# Designing a nanobody against a lysine-rich patch on an archaeal phosphoesterase

The target is a phosphoesterase from Caldisphaera, and the binder is a nanobody. The site poses a mixed chemical problem. Lysines K28, K162 and K169 bring positive charge, while L3, I5, Y29, L160, P164 and P168 offer greasy or aromatic surface. Between them lie D32, with its negative charge, and stretches of exposed backbone. A binder has to satisfy the charges without wasting the greasy ground.

Every structure and outcome here is a computer model's prediction; none has been tested in the lab.

Target: MNLMILGVISDTHDNLINLNKIINEMKKYNVDMLIHLGDFVSPFTLKKIGEELNNIKIYAVYGNNDGDKLYLKKIANEYKIVLEEQPLILKIDEHKLFIFHGYNSSEETVEIAKSIAKSKIYSAVFFGHTHKPYLDFINGILILNPGDASGILNRPTFALIKYPSFSPKIIYME

Starting nanobody: QVQLVESGGGLVQVGGSLRLSCVVSGSISDLDIMGWYRQAPGKRREMVADIDDDGYTKYAGSVKGRFTISRDNAKKTSYLQMNNVKPEDTGVYYCRLEPPLVYWGQGTQVTVSS

Backbone model:
Amino acid sequence: MNLMILGVISDTHDNLINLNKIINEMKKYNVDMLIHLGDFVSPFTLKKIGEELNNIKIYAVYGNNDGDKLYLKKIANEYKIVLEEQPLILKIDEHKLFIFHGYNSSEETVEIAKSIAKSKIYSAVFFGHTHKPYLDFINGILILNPGDASGILNRPTFALIKYPSFSPKIIYME
Amino acid sequence: QVQLVESGGGLVQVGGSLRLSCVVSGSISDLDIMGWYRQAPGKRREMVADIDDDGYTKYAGSVKGRFTISRDNAKKTSYLQMNNVKPEDTGVYYCRLEPPLVYWGQGTQVTVSS
């Protein structure tokens, strides 16, 4: 299997300044695929992502603050971004990745992610919503929240994942 | 301070072979992705090959099947074996290391002559 670098971001919340910095870091690390876990929020943010990363595959789910779903979907189609209601099951070779934004409280979202990982169906579980980086393994299954790309509450963060090993890093922005 | 030193560059005839080496020195505890990039005059620096700490590799389409990246973790060294070289392989070859930060070497010239 060939090495691939997955970029994982979430909760961009229209902070285009921090988003642009993160995009530049992902280009520096030669990201091959982007996964956005929701809360863009506006179509302008999704358009920026599509324009800047037009050379890679982009997969995304809606978050709870993504209100203009029809226009977001139109932009996604224009830039060939796969945008779906959560959850999204992404298949890469023999691996399945369970991708969702989150439900209800931060604690309940983490419990859901852990329960899905314990099913042993998936190689990784990615979630957002909590605005906090989270990194764990259950029975060798990666559970990851890339944290808050917007930087509303904490330092802006995103994640890089080496594939096929599923070796993660949380990248903290200044 | 972390330093990357390339060696093995030079003149090579079309269809020939050349082996580049990159030695990492300085205070660094983990080596993650080691890579080779190249830059032809007037062009952007492009990825040639990457190898991770588990030995998984990635190649640019233009070199796949002709070039092989390898690493020796004990020696903190990566190698780029260039076979069946073509004129378009001419350029400055840079070693790259990707722990939490990205480090570059100063480059070594490879010139493919007919």

Each round changes the reference, meaning the best design so far.

## Round 1: D52T, D53M and R96Y

Two substitutions fall in CDR2 and one in CDR3. Together they score below the reference, which stays the starting design. There, binder D52 lies against target L3, D53 forms a salt bridge with K162, and the R96 side chain hydrogen-bonds to the backbone of K28. The model cannot place the variant reliably. Losing two acids near a lysine may contribute, but the three changes can't be separated.

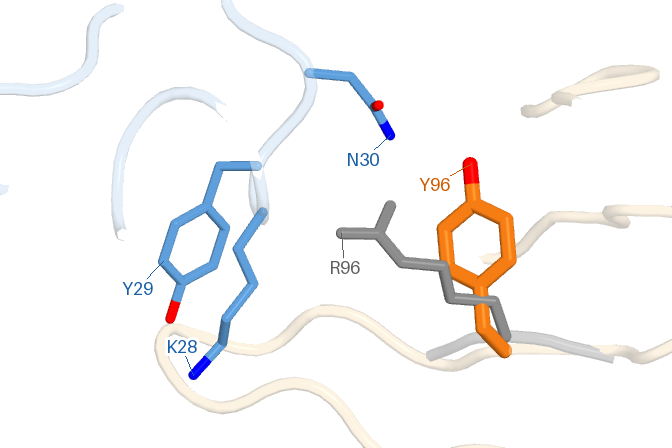
R96Y laid onto the earlier design's pose, near target K28, Y29 and N30; the old side chain is gray, the new one orange and the target blue. Each close-up shows one of several predicted models, with close polar atoms joined by dashes; the text goes by what most predictions agree on, which may be fewer bonds.

## Round 2: E98V

This CDR3 substitution scores above the reference and is carried forward. E98 rests against target Y29, and V98 does the same, although V102 gives up its own contact with that ring. A likely reason is that a greasy side chain suits an aromatic neighbor better than a charged one.

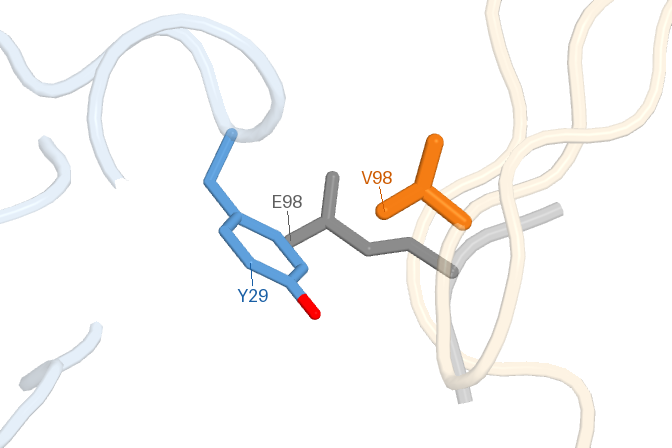
E98V beside target Y29.

## Round 3: D32V

In CDR1, valine replaces an acid. The variant scores below the reference, so D32 stays. In the reference, binder D32 sits between two target lysines, forming salt bridges with K162 and K169. Valine has no charge to offer them, which probably explains the drop; the model finds no dependable pose for it.

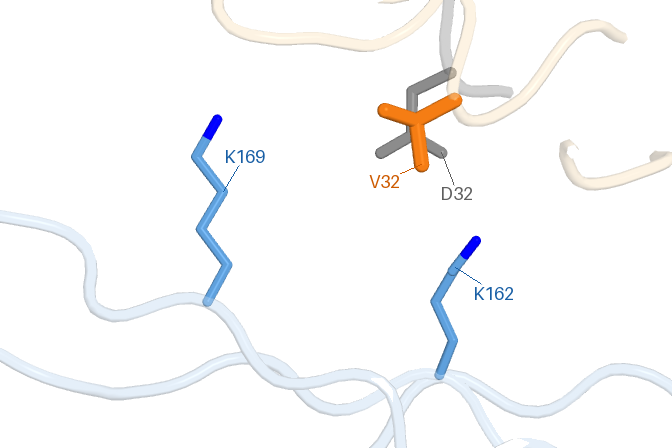
D32V near target K162 and K169.

## Round 4: D53I

Here a CDR2 acid becomes a greasy residue. The result scores level with the reference, which is kept. D53 has a salt bridge with target K162, whereas I53 makes only slight contact with it. Neighboring D52 picks up a salt bridge to the same lysine, which may be why the swap costs so little.

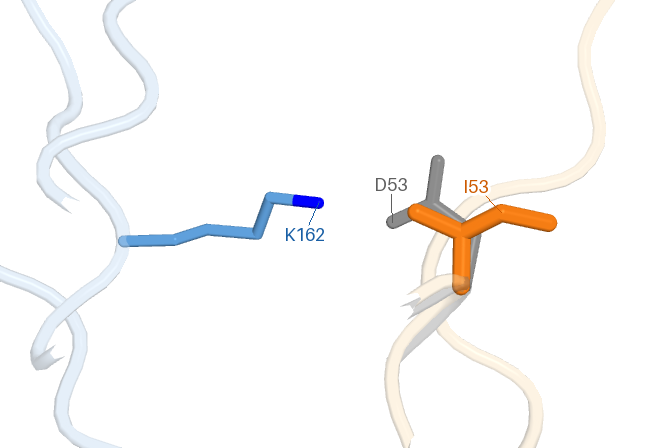
D53I near target K162.

## Round 5: D54Y and K58M

Both substitutions are in CDR2, and the pair scores far below the reference, which is unchanged. D54 has only marginal contact with target S165. K58 is much busier: it lies against L3 and D32 of the target, forms a salt bridge with that D32, and its side chain hydrogen-bonds to the backbone of N30. Methionine can't replace the charge, a plausible part of the loss, though D54Y may share the blame.

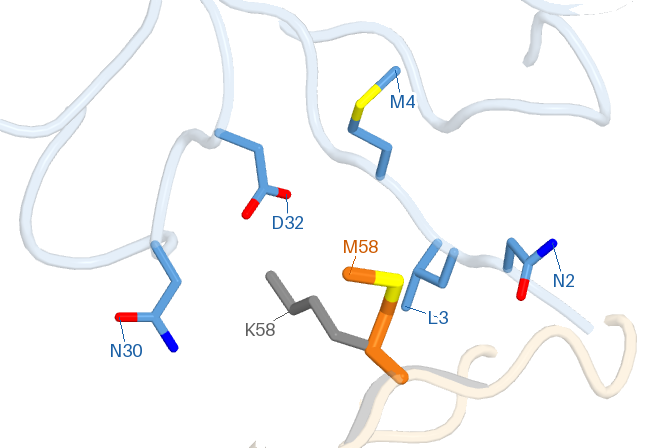
K58M laid onto the earlier design's pose, near target N2, L3, M4, N30 and D32.

## Round 6: D50T and K58P

K58 changes again, this time alongside D50, which sits lightly against target L3 and N30. The variant scores far below the reference, and neither change is kept. Proline, like methionine, lacks the positive charge that pairs with target D32. That fits the result, but D50T clouds the reading, and the model offers no trustworthy pose.

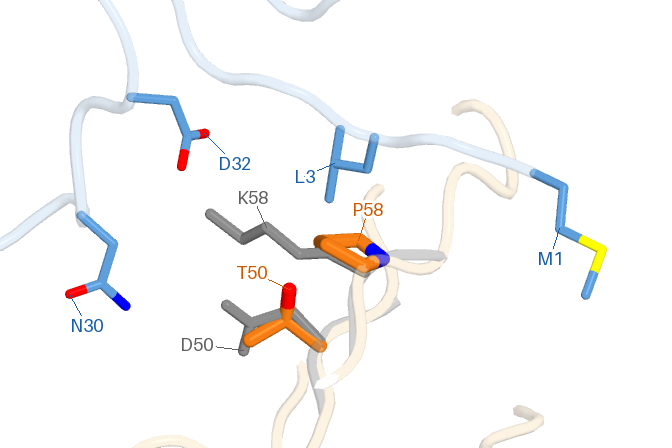
K58P and D50T laid onto the earlier design's pose, near target M1, L3, N30 and D32.

## Round 7: Y56L and P99Q

One substitution is in CDR2, the other in CDR3. The pair scores far below the reference, which stands. Y56 lies over target L3 and P164, while P99 only grazes Y29 and K169. Leucine is greasy but not aromatic, so losing the ring may hurt; P99Q could matter too.

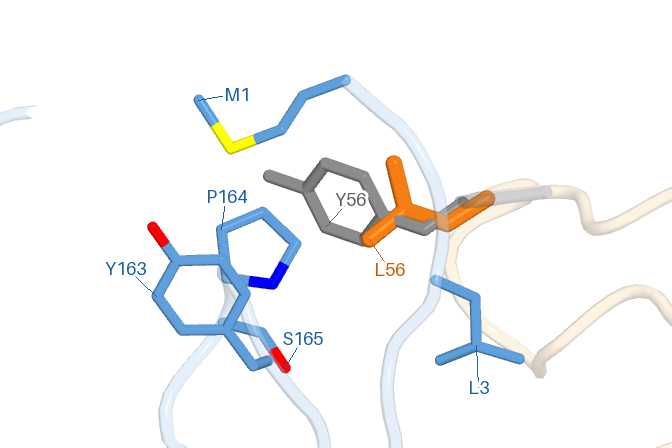
Y56L near target M1, L3, Y163, P164 and S165.

## Round 8: Y56F and T57N

These CDR2 neighbors change together, and the variant scores above the reference, becoming the new one. F56 keeps the contacts with target L3 and P164. At 57, the backbone pairing with L3 survives, but the pairing with M1 and the threonine side chain's bond to M1's backbone disappear. Binder D32 also gains contact with K169. Phenylalanine keeps the ring without the polar hydroxyl, which may suit this greasy spot, but the gain belongs to the pair.

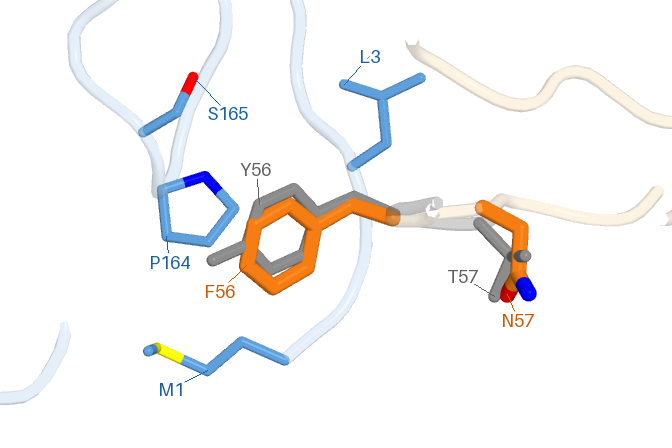
Y56F and T57N near target M1, L3, P164 and S165.

## Round 9: L31F, P99A and P100G

One CDR1 and two CDR3 substitutions arrive together. The variant scores far above the reference and replaces it. L31 has no lasting target contact, whereas F31 reaches Y29, L160, K162, P168 and K169. A99 touches Y29 only lightly, and G100 keeps the backbone hydrogen bond to Y29. V98 and V102 now meet K28, while binder D32 gives up its salt bridge with K162 and its contact with K169. The new aromatic contacts probably help, though this round cannot isolate them.

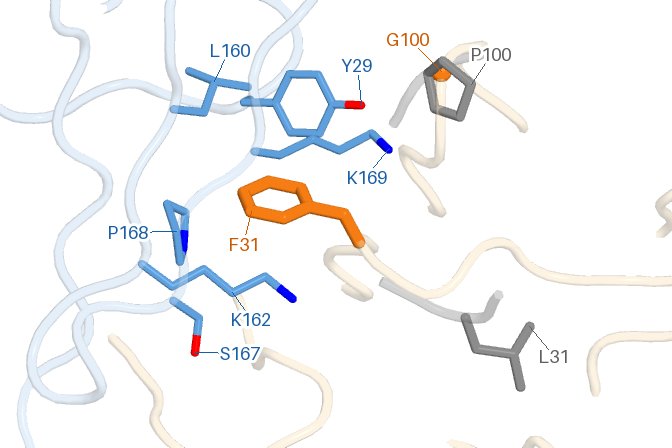
L31F and P100G, with the old binder laid onto the new pose, near target Y29, L160, K162, S167, P168 and K169.

## Round 10: F31Y

This substitution tests position 31 alone, adding one hydroxyl to the ring. It scores far below the reference, so F31 stays. The predicted pose shifts, and Y31 has no stable target contact. D52 and D54 gain salt bridges with target K162, but D53 loses its own, and D52 leaves L3. The added polarity may be unwelcome where F31 meets greasy residues.

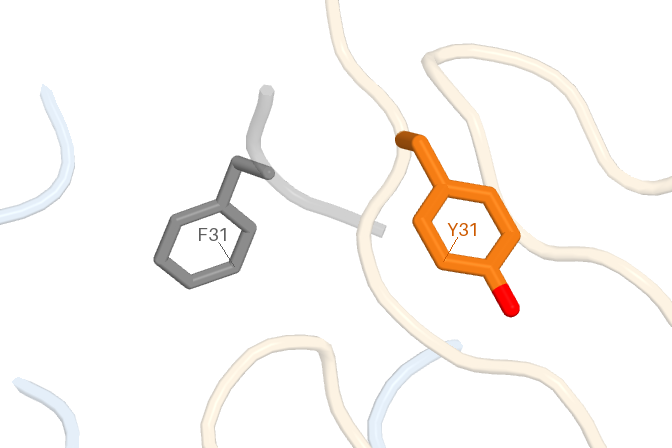
F31Y, with the old binder laid onto the new pose; no target residue is close enough to be drawn.

## Round 11: I33P and V98L

A CDR1 and a CDR3 residue change together, and the variant scores far below the reference, which holds. I33 rests against target I5, and V98 against K28 and Y29. Leucine is as greasy as valine, so lost greasiness can't explain a problem at 98; its larger size might. Proline's rigidity may matter at 33. The pair leaves both questions open.

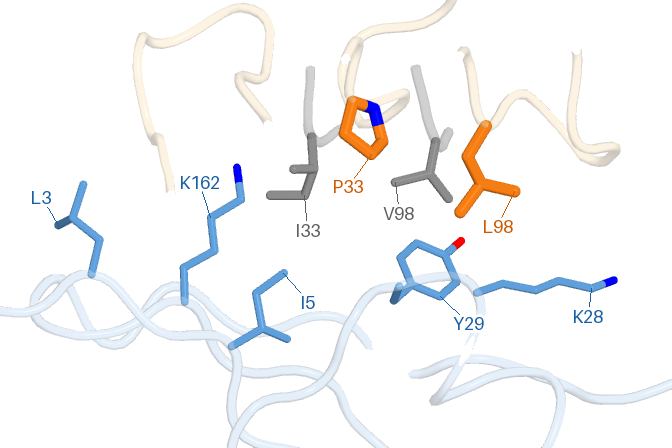
V98L and I33P near target L3, I5, K28, Y29 and K162.

## Round 12: N57S

One small polar residue replaces another in CDR2. The variant scores level with the reference, and N57 is retained. Both residues keep the backbone pairing with target L3, which doesn't depend directly on the side chain.

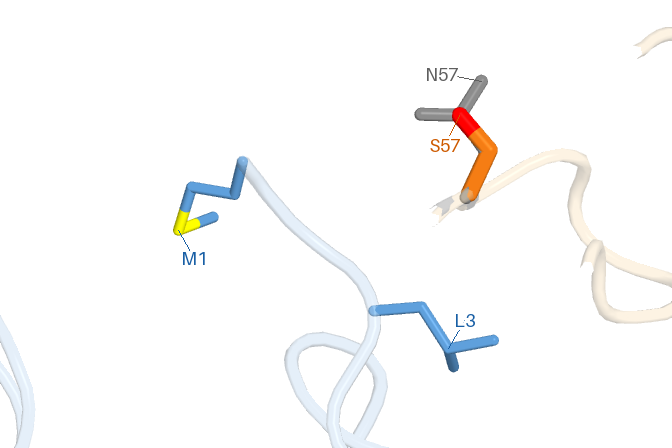
N57S near target M1 and L3.

## Round 13: K58S and R96E

This pair spans CDR2 and CDR3 and scores far below the reference, which remains in place. K58 has the same contacts with target L3, N30 and D32 as before, and R96 still bonds through its side chain to K28's backbone. Both substitutions remove a positive charge, and serine cannot form K58's salt bridge. Which one costs more is unknown.

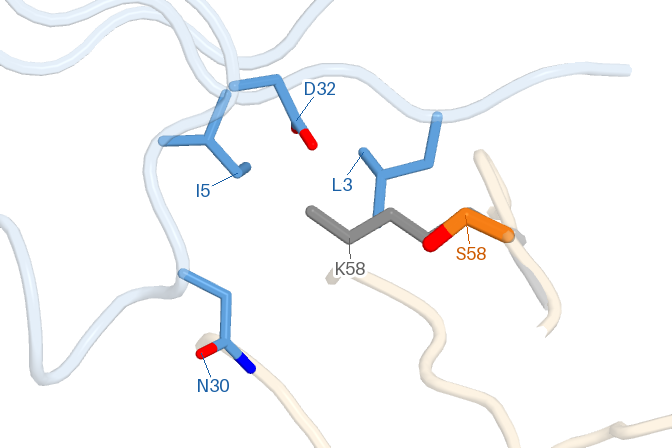
K58S laid onto the earlier design's pose, near target L3, I5, N30 and D32.

## Round 14: N57L

Position 57 now receives a bulky greasy side chain. The variant scores far below the reference, so N57 stays. The backbone pairing with target L3 persists, but K58 loses its contact with L3. Leucine's greasiness may be a poor fit here, though the contacts alone don't account for so large a drop.

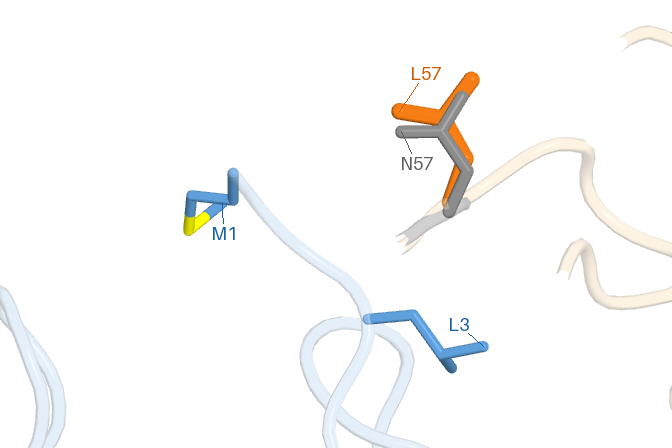
N57L near target M1 and L3.

## Round 15: D53W

Tryptophan replaces the CDR2 acid and scores far below the reference, which is again unchanged. W53 makes only faint contact with target K162, where D53 has a salt bridge. K58 also leaves L3, and G100 loses its backbone bond to Y29. Since the smaller I53 scored level in an earlier reference, tryptophan's bulk is a likelier culprit than the missing charge alone.

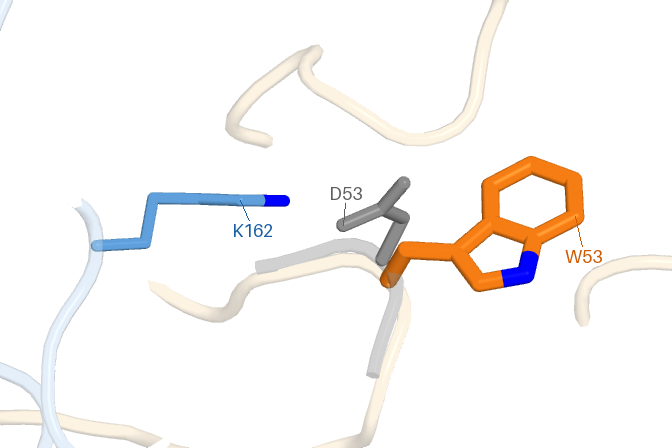
D53W near target K162.

## The final design

The overall best is the design from Round 9, which scores far above the start. It carries L31F, Y56F, T57N, E98V, P99A and P100G.

Final nanobody: QVQLVESGGGLVQVGGSLRLSCVVSGSISDFDIMGWYRQAPGKRREMVADIDDDGFNKYAGSVKGRFTISRDNAKKTSYLQMNNVKPEDTGVYYCRLVAGLVYWGQGTQVTVSS

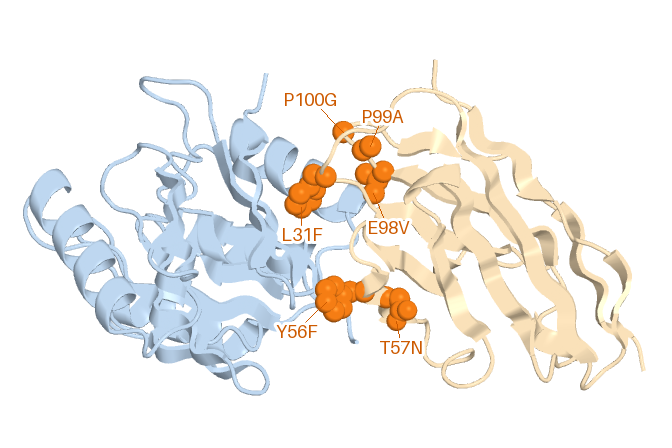
The whole final complex, with the target pale blue, the binder pale orange and the side chains that differ from the start shown as orange spheres.

## What this target wants from a binder

The predictions favor phenylalanine at 31, amid Y29, L160, K162, P168 and K169; tyrosine there fares far worse. At 56, an aromatic ring over L3 and P164 looks best, though both tests included a second change. Valine beats glutamate at 98, beside Y29.

Keep the lysine at 58, opposite target D32: all three replacements score far lower, each with a partner substitution. R96 also seems worth keeping, with the same caution. At 57, small polar residues work and leucine does not. At 53, aspartate is a sound choice near K162; isoleucine was tolerated earlier, but tryptophan should be avoided. D32 mattered in an early pose, yet has no listed contact in the final one, so its present value is untested.

The broad lesson is to match charge around K162 and target D32, place greasy rings where the surface is greasy, and avoid bulk beside the CDR2 contacts.